Fitting a minibinder to a mixed surface on amidophosphoribosyltransferase

A site with aromatic rings beside charged groups poses a chemical problem: a binder gains by shielding the rings from water, but pays for any charge it buries without a partner. This site on amidophosphoribosyltransferase had that mixed character. Every structure and binding outcome described here came from computation, and none was measured.

The target sequence, possibly a single domain of the protein, was: MVERSKDWIRQAERDLAVAEDLLGAEDFEWSCFVAQQAAEKGIKAVLQRLNASAWGHSVFELMRIMSNKVEVNEELLNCARSLDRYYVPTRYPNGFESGSPYEYFTRRDAEDAIVCSRRIIEFCNGILA

The starting 66-residue minibinder was: MSESVYEFIRIARGDGDEEDVEKLFDLIRELKSRGITKTEYRLVKVSVSSADLDGKEEDLMELLDS

Backbone model:
Amino acid sequence: MVERSKDWIRQAERDLAVAEDLLGAEDFEWSCFVAQQAAEKGIKAVLQRLNASAWGHSVFELMRIMSNKVEVNEELLNCARSLDRYYVPTRYPNGFESGSPYEYFTRRDAEDAIVCSRRIIEFCNGILA
Amino acid sequence: MSESVYEFIRIARGDGDEEDVEKLFDLIRELKSRGITKTEYRLVKVSVSSADLDGKEEDLMELLDS
């Protein structure tokens, strides 16, 4: 049987590096999106190790499921809430005007998303260690 | 960013049915045929690795890298 939690966390770490590269290229929308995916994979790695069901793409909902098994502080929950803004790229107004211009995503948004994602992934790595 | 990448991401992040998975292969072929950019490649790769496609992920990655 293949241990999938290590594969998920390695993918999470790779995705975080991609988000950082996209920030450096000033692709802020895509940096935010990939940072969210990195955190999602990190939490799914932990849930797999804990034999918990891991469904969907909401980092906050996944974090809440994880919090039933391990202690999760409020800072991590707030990071998860913040990242949930980014799990579907917007081509239509879900929280933005139709045809969102690239100016709606800033360097600050991408930097904050990466910080949140890194914190979540570091927490997940600590559990998996 | 091309419409094909947005469509790829939407399908890969949903629970695709059999018809949706075949569309992922078609989208990769389309992107490659007109010259996939480095950013498009990375976004597609990230999306394939996050998808639960019941083992098709490796086939999609092989097509992408072919």

From the binder's first helix, Y6 and I9 lay against target W30 and P89, while R13 reached target E40 and H57. From its third helix, R42, L43, V46, S49 and S50 met a largely polar stretch that included target D15, D21, Q37 and K41. Each mutant was built from and compared with the running best, initially this design.

The mutation V46Y read as a predicted loss for binding. Binder V46 had nestled against target D15, V34 and Q37, with its backbone hydrogen-bonded to target K41. The mutant could not be placed reliably on the target, perhaps because a tyrosine ring was too large for the space valine had filled.

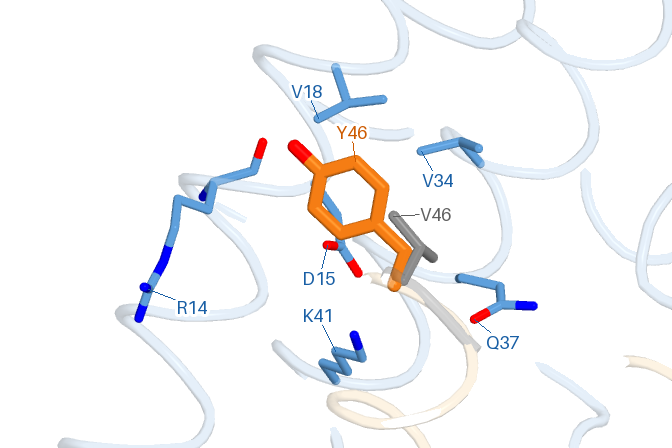
V46Y is overlaid on the earlier pose near target D15, V34, Q37 and K41, with the old side chain gray, the new one orange and target residues blue. The close-ups each come from a single predicted structure, whose polar contacts are dashed; the text goes by what most predictions agree on, which may be fewer bonds.

Our model estimated that G14A with R42K greatly diminished binding. Binder G14, in a loop, had only grazed target H57, while R42 had rested on target V18 and formed a salt bridge with D21. No dependable pose emerged. Alanine restricts the backbone and lysine shortens the reach of the charge, but their effects could not be separated.

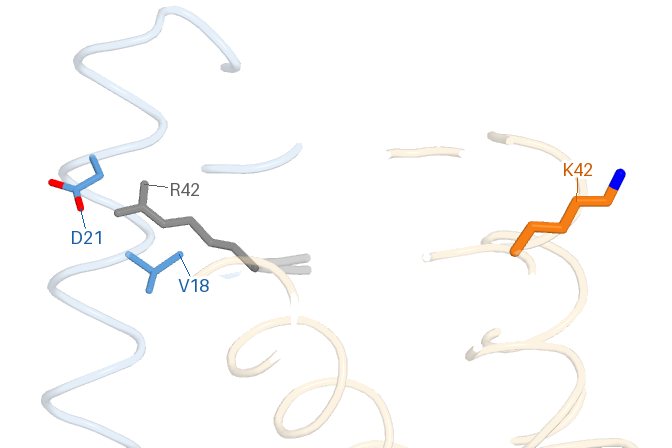
R42K is overlaid on the earlier pose beside target V18 and D21.

With the running best as the baseline, Y6R, R10A and S49T sharply lowered predicted affinity. Binder Y6 had lain against target W30, P89 and R91, R10 had lacked a steady partner, and S49 had touched target Q11 and hydrogen-bonded to K41. The new contacts were uncertain. Replacing an aromatic ring with a positive charge beside target R91 was one plausible cost.

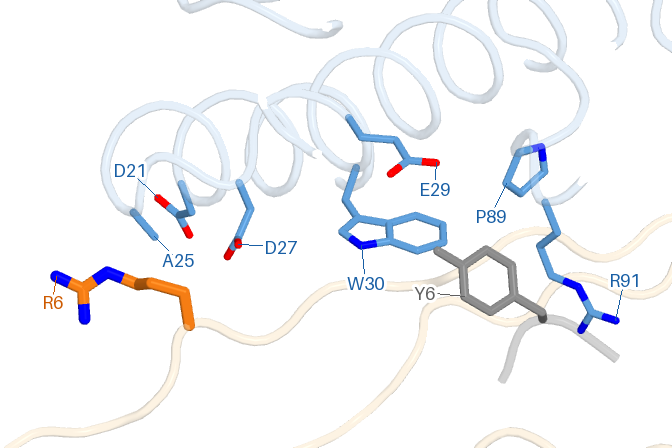
Y6R is superimposed on the earlier pose near target E29, W30, P89 and R91.

Swapped into the running best, E7M and R13K severely impaired modelled binding. Binder E7 had made no lasting contact, whereas R13 had formed a salt bridge with target E40 and hydrogen bonds to Q36, H57 and the Y87 backbone. Lysine may have brought a charge into this space without satisfying it as arginine could, although the unresolved pose and the accompanying mutation left that open.

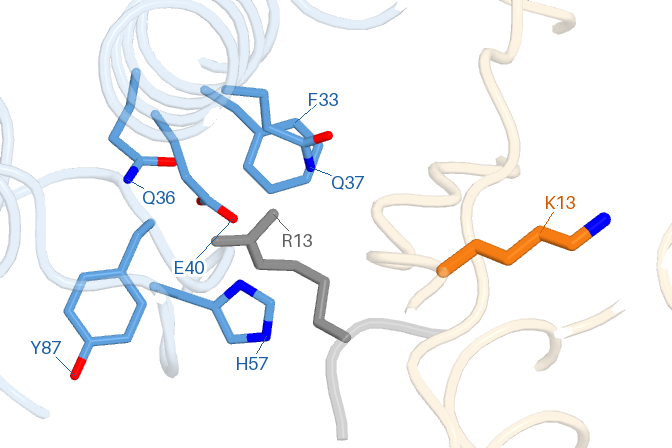
R13K is overlaid on the earlier pose among target Q36, E40, H57 and Y87.

R10E with S50R amounted to a large predicted loss. Binder R10 had held no regular partner, but S50 had hydrogen-bonded to target Q37. The mutant found no convincing placement. A long, positive arginine might have been crowded at position 50, or repelled by target K41.

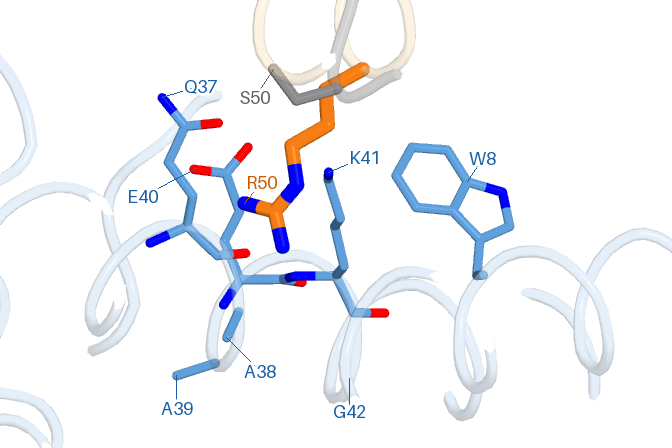
S50R is superimposed on the earlier pose near target Q37, E40 and K41.

By our model's estimate, L43A with S50M weakened binding greatly. Binder L43 had leaned on target W30, which alanine would cover poorly, and methionine lacked the hydroxyl that S50 had offered target Q37. Either change could have mattered, and the new pose was too uncertain to distinguish them.

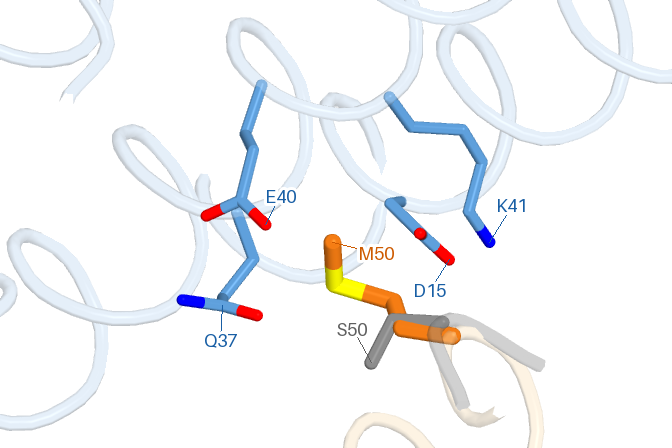
S50M is shown with target D15, Q37, E40 and K41.

Relative to the running best, E3Y and R10Y lowered computed affinity by a wide margin. Binder E3 had formed a salt bridge with target R91, while R10 had not been steadily engaged. Neutral tyrosine could not preserve that ion pair, and no trustworthy pose showed either ring finding a compensating contact.

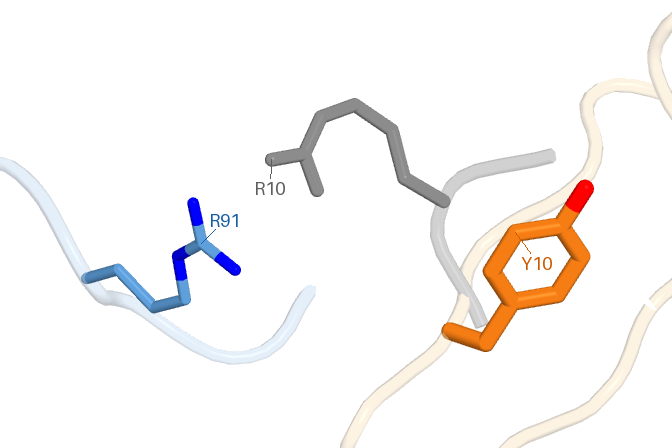
R10Y is overlaid on the earlier pose beside target R91.

Introduced together, E7D, R10I and L43I badly impaired predicted binding. Of these binder positions, only L43 had held a steady contact, with target W30. Isoleucine branches closer to the backbone than leucine and may have met that ring less well, but without a reliable pose the contacts did not explain so large a loss.

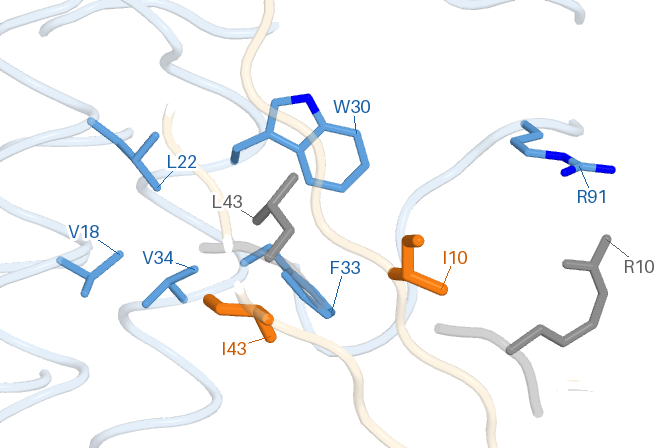
L43I and R10I are superimposed on the earlier pose with target W30, F33 and R91.

Y6L, E7R and L43A came out as a heavy loss for modelled binding. Binder Y6 and L43 had both pressed against target W30, while E7 had lacked a consistent partner. The mutant's placement was unresolved, though reduced coverage of the tryptophan from both helices was a reasonable suspicion.

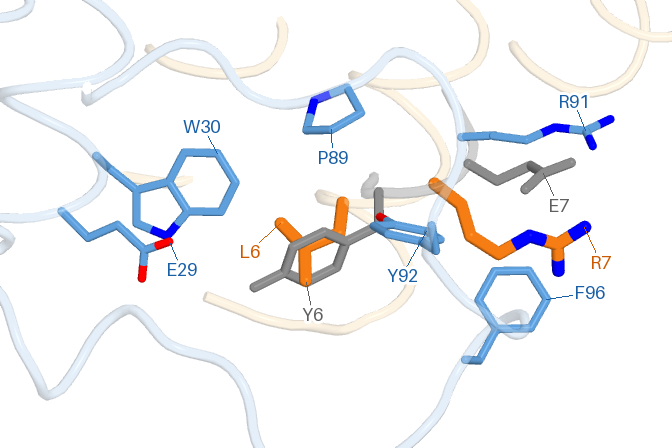
Y6L and E7R are shown with target E29, W30, P89 and R91.

Our model estimated that G14Y with S47H cut binding substantially. Binder G14 had brushed target H57, and S47 had brushed target F33 and Q37. Such faint contacts can mark places where only a small residue fits, so the added rings may have caused crowding, but no firm pose was available to confirm it.

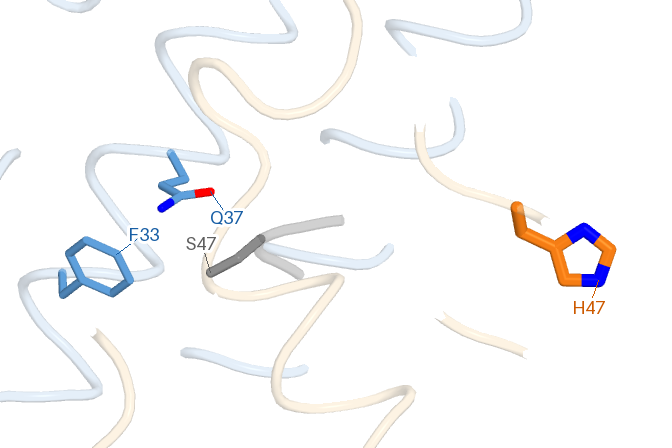
S47H is overlaid on the earlier pose beside target F33 and Q37.

Against the running best, E7N, R13M and R42V strongly reduced expected affinity. Binder E7 had no steady contact to lose, but neutral replacements for R13 and R42 could not keep the salt bridges to target E40 and D21. The pose was indeterminate, and no single mutation could be blamed. The starting design remained the running best.

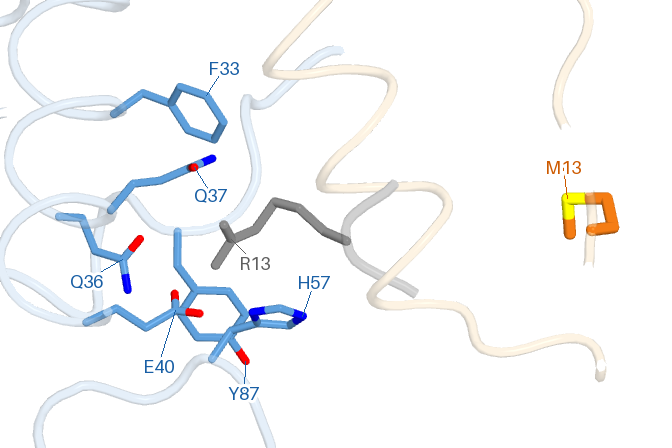
R13M is superimposed on the earlier pose among target F33, E40, H57 and Y87.

Swapped into the running best, K45R and S49T boosted predicted binding. Binder K45 had lacked a stable contact, whereas R45 lay against target R14. Arginines can stack their flat ends despite sharing a charge, which may have helped here. Binder T49 kept serine's contact with target Q11 and its hydrogen bond to K41, while adding a methyl group. The credit could not be divided, but the earlier loss involving S49T now seemed more likely due to Y6R or R10A. Both K45R and S49T were carried forward.

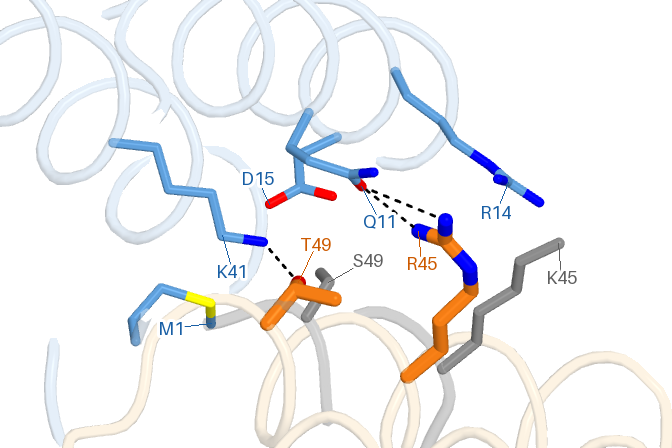
S49T and K45R are shown with target Q11, R14, D15 and K41.

V46E, on its own, was a large predicted loss for binding. Binder V46 had sat against target D15, V34 and Q37, and the mutant could not be positioned with confidence. Glutamate probably put a partly buried negative charge beside target D15, incurring both repulsion and the cost of shedding water.

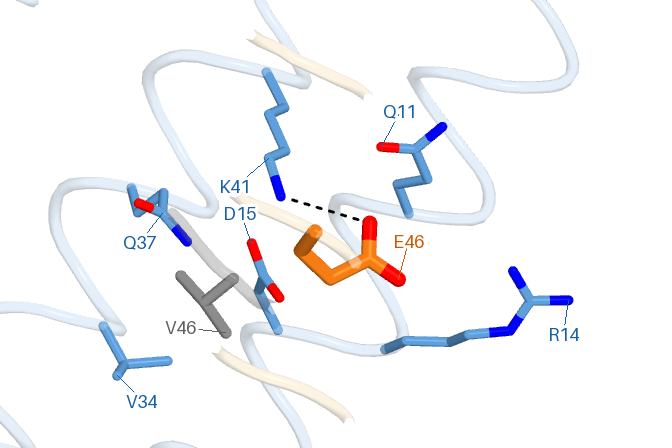
V46E is shown among target D15, V34, Q37 and K41.

Our model estimated that R13L strengthened binding. The binder gave up arginine's salt bridge to target E40 and its side-chain hydrogen bonds. In exchange, L13 settled against target F33, H57 and Y87, with backbone hydrogen bonds to H57 and Y87. The pose shifted, and binder S50 gained a hydrogen bond to target K41.

Because this mutation stood alone, it earned the credit and was carried forward. A polar network must repay the cost of removing water from its members, and leucine among aromatic rings may simply have been the cheaper fit. The earlier losses with lysine and methionine, both accompanied by other mutations, therefore did not show that arginine was required.

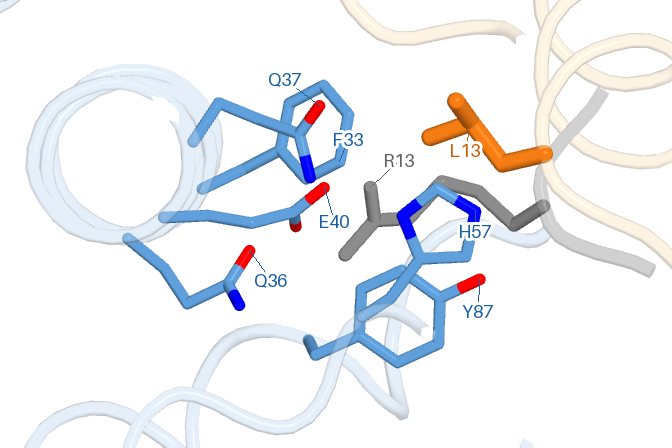
R13L is shown among target F33, E40, H57 and Y87.

With the new running best as the baseline, R45A, V46S and E58K greatly lowered predicted affinity. Binder A45 lost the contact with target R14, and S46 hydrogen-bonded to target D15 in place of valine's broader packing. Position 58 had no steady partner before or after. The binder shifted, bringing V5 onto target W30 and T39 onto target L22, but drawing L13 away from target F33 and Y87. Trimming the third helix may thus have unseated part of the first, and the mutant was set aside.

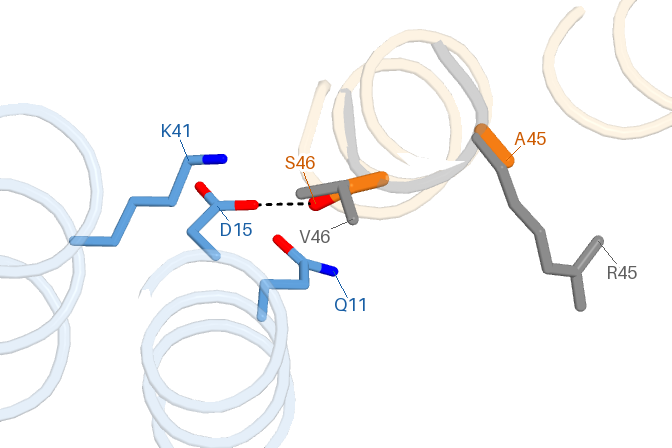
V46S and R45A are shown near target Q11, D15 and K41, with the old binder overlaid on the new pose.

Placed in the running best, G16P, R42E and V48I improved modelled binding. Binder R42 had paired with target D21, whereas E42 paired with target R14 and still touched V18. Binder positions 16 and 48 made no steady target contact in either design.

Elsewhere, binder R45 gained a salt bridge to target D15, and binder Y6 and S50 gained hydrogen bonds to target E29 and E40, respectively. Binder Y6 lost contact with target Y92, V46 with target V34, and L13 lost its backbone hydrogen bond to target H57. The new acid may have eased the concentration of positive charge around target R14 and binder R45, although the other mutations could have acted through the binder's fold. All three were carried forward.

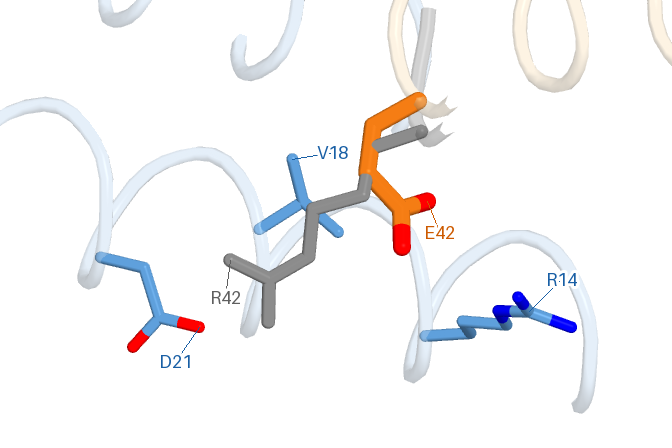
R42E is shown with target R14, V18 and D21.

L13N with S47V registered as a predicted loss for binding. Binder L13 had fitted against target F33, Y87 and P89, while N13 only skimmed F33, H57 and Y87. Binder V47 met target F33 more fully than serine had, but L43 lost that ring, Y6 lost target F96, and S50 lost its hydrogen bond to target E40. Polar asparagine probably suited the aromatic patch poorly, though valine may also have displaced a neighbor. Neither mutation was kept.

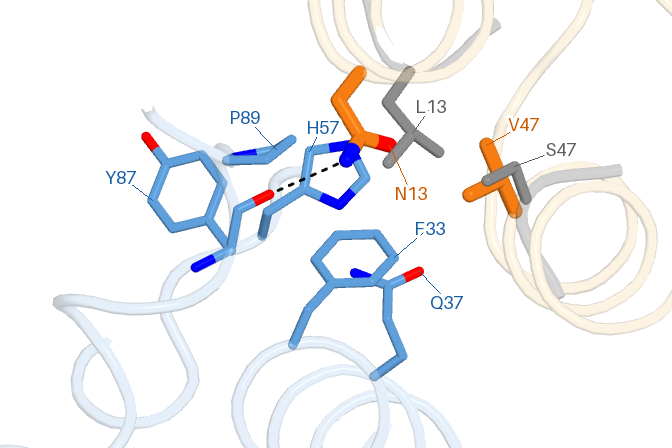
L13N and S47V are shown with target F33, H57, Y87 and P89.

The best design overall carried R13L, G16P, R42E, K45R, V48I and S49T. It had a confidently modelled interface and was predicted to bind far better than the start.

Its sequence was: MSESVYEFIRIALGDPDEEDVEKLFDLIRELKSRGITKTEYELVRVSITSADLDGKEEDLMELLDS

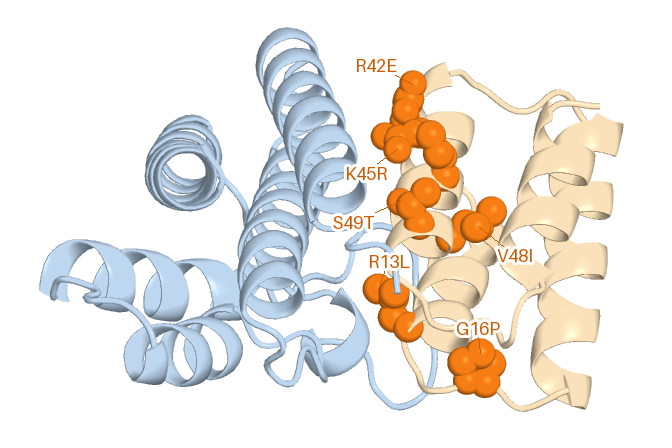
The whole final complex is shown with the target pale blue, the binder pale orange and the side chains that differ from the start as orange spheres.

Taken together, the predictions favored nonpolar cover for the target's rings. Binder M1, Y6, I9 and L43 gathered around target W30, and I9, L13 and L43 covered target F33. The clearest evidence concerned binder position 13, where leucine alone outperformed a well-connected arginine.

Along the polar stretch, the predictions favored a compact nonpolar residue at binder position 46 and small hydroxyl-bearing residues at 49 and 50, facing target K41, Q37 and E40. They also favored a design with glutamate at binder position 42 and arginine at 45, complementing target R14 and D15, although those mutations were only tested alongside others.

The predictions argued directly against a bulky ring or an acid at binder position 46. With less certainty, since the mutations came in groups, they also disfavored long side chains at 50, enlargement at 14 or 47, asparagine at 13, and replacement of the tyrosine at 6 or the leucine at 43.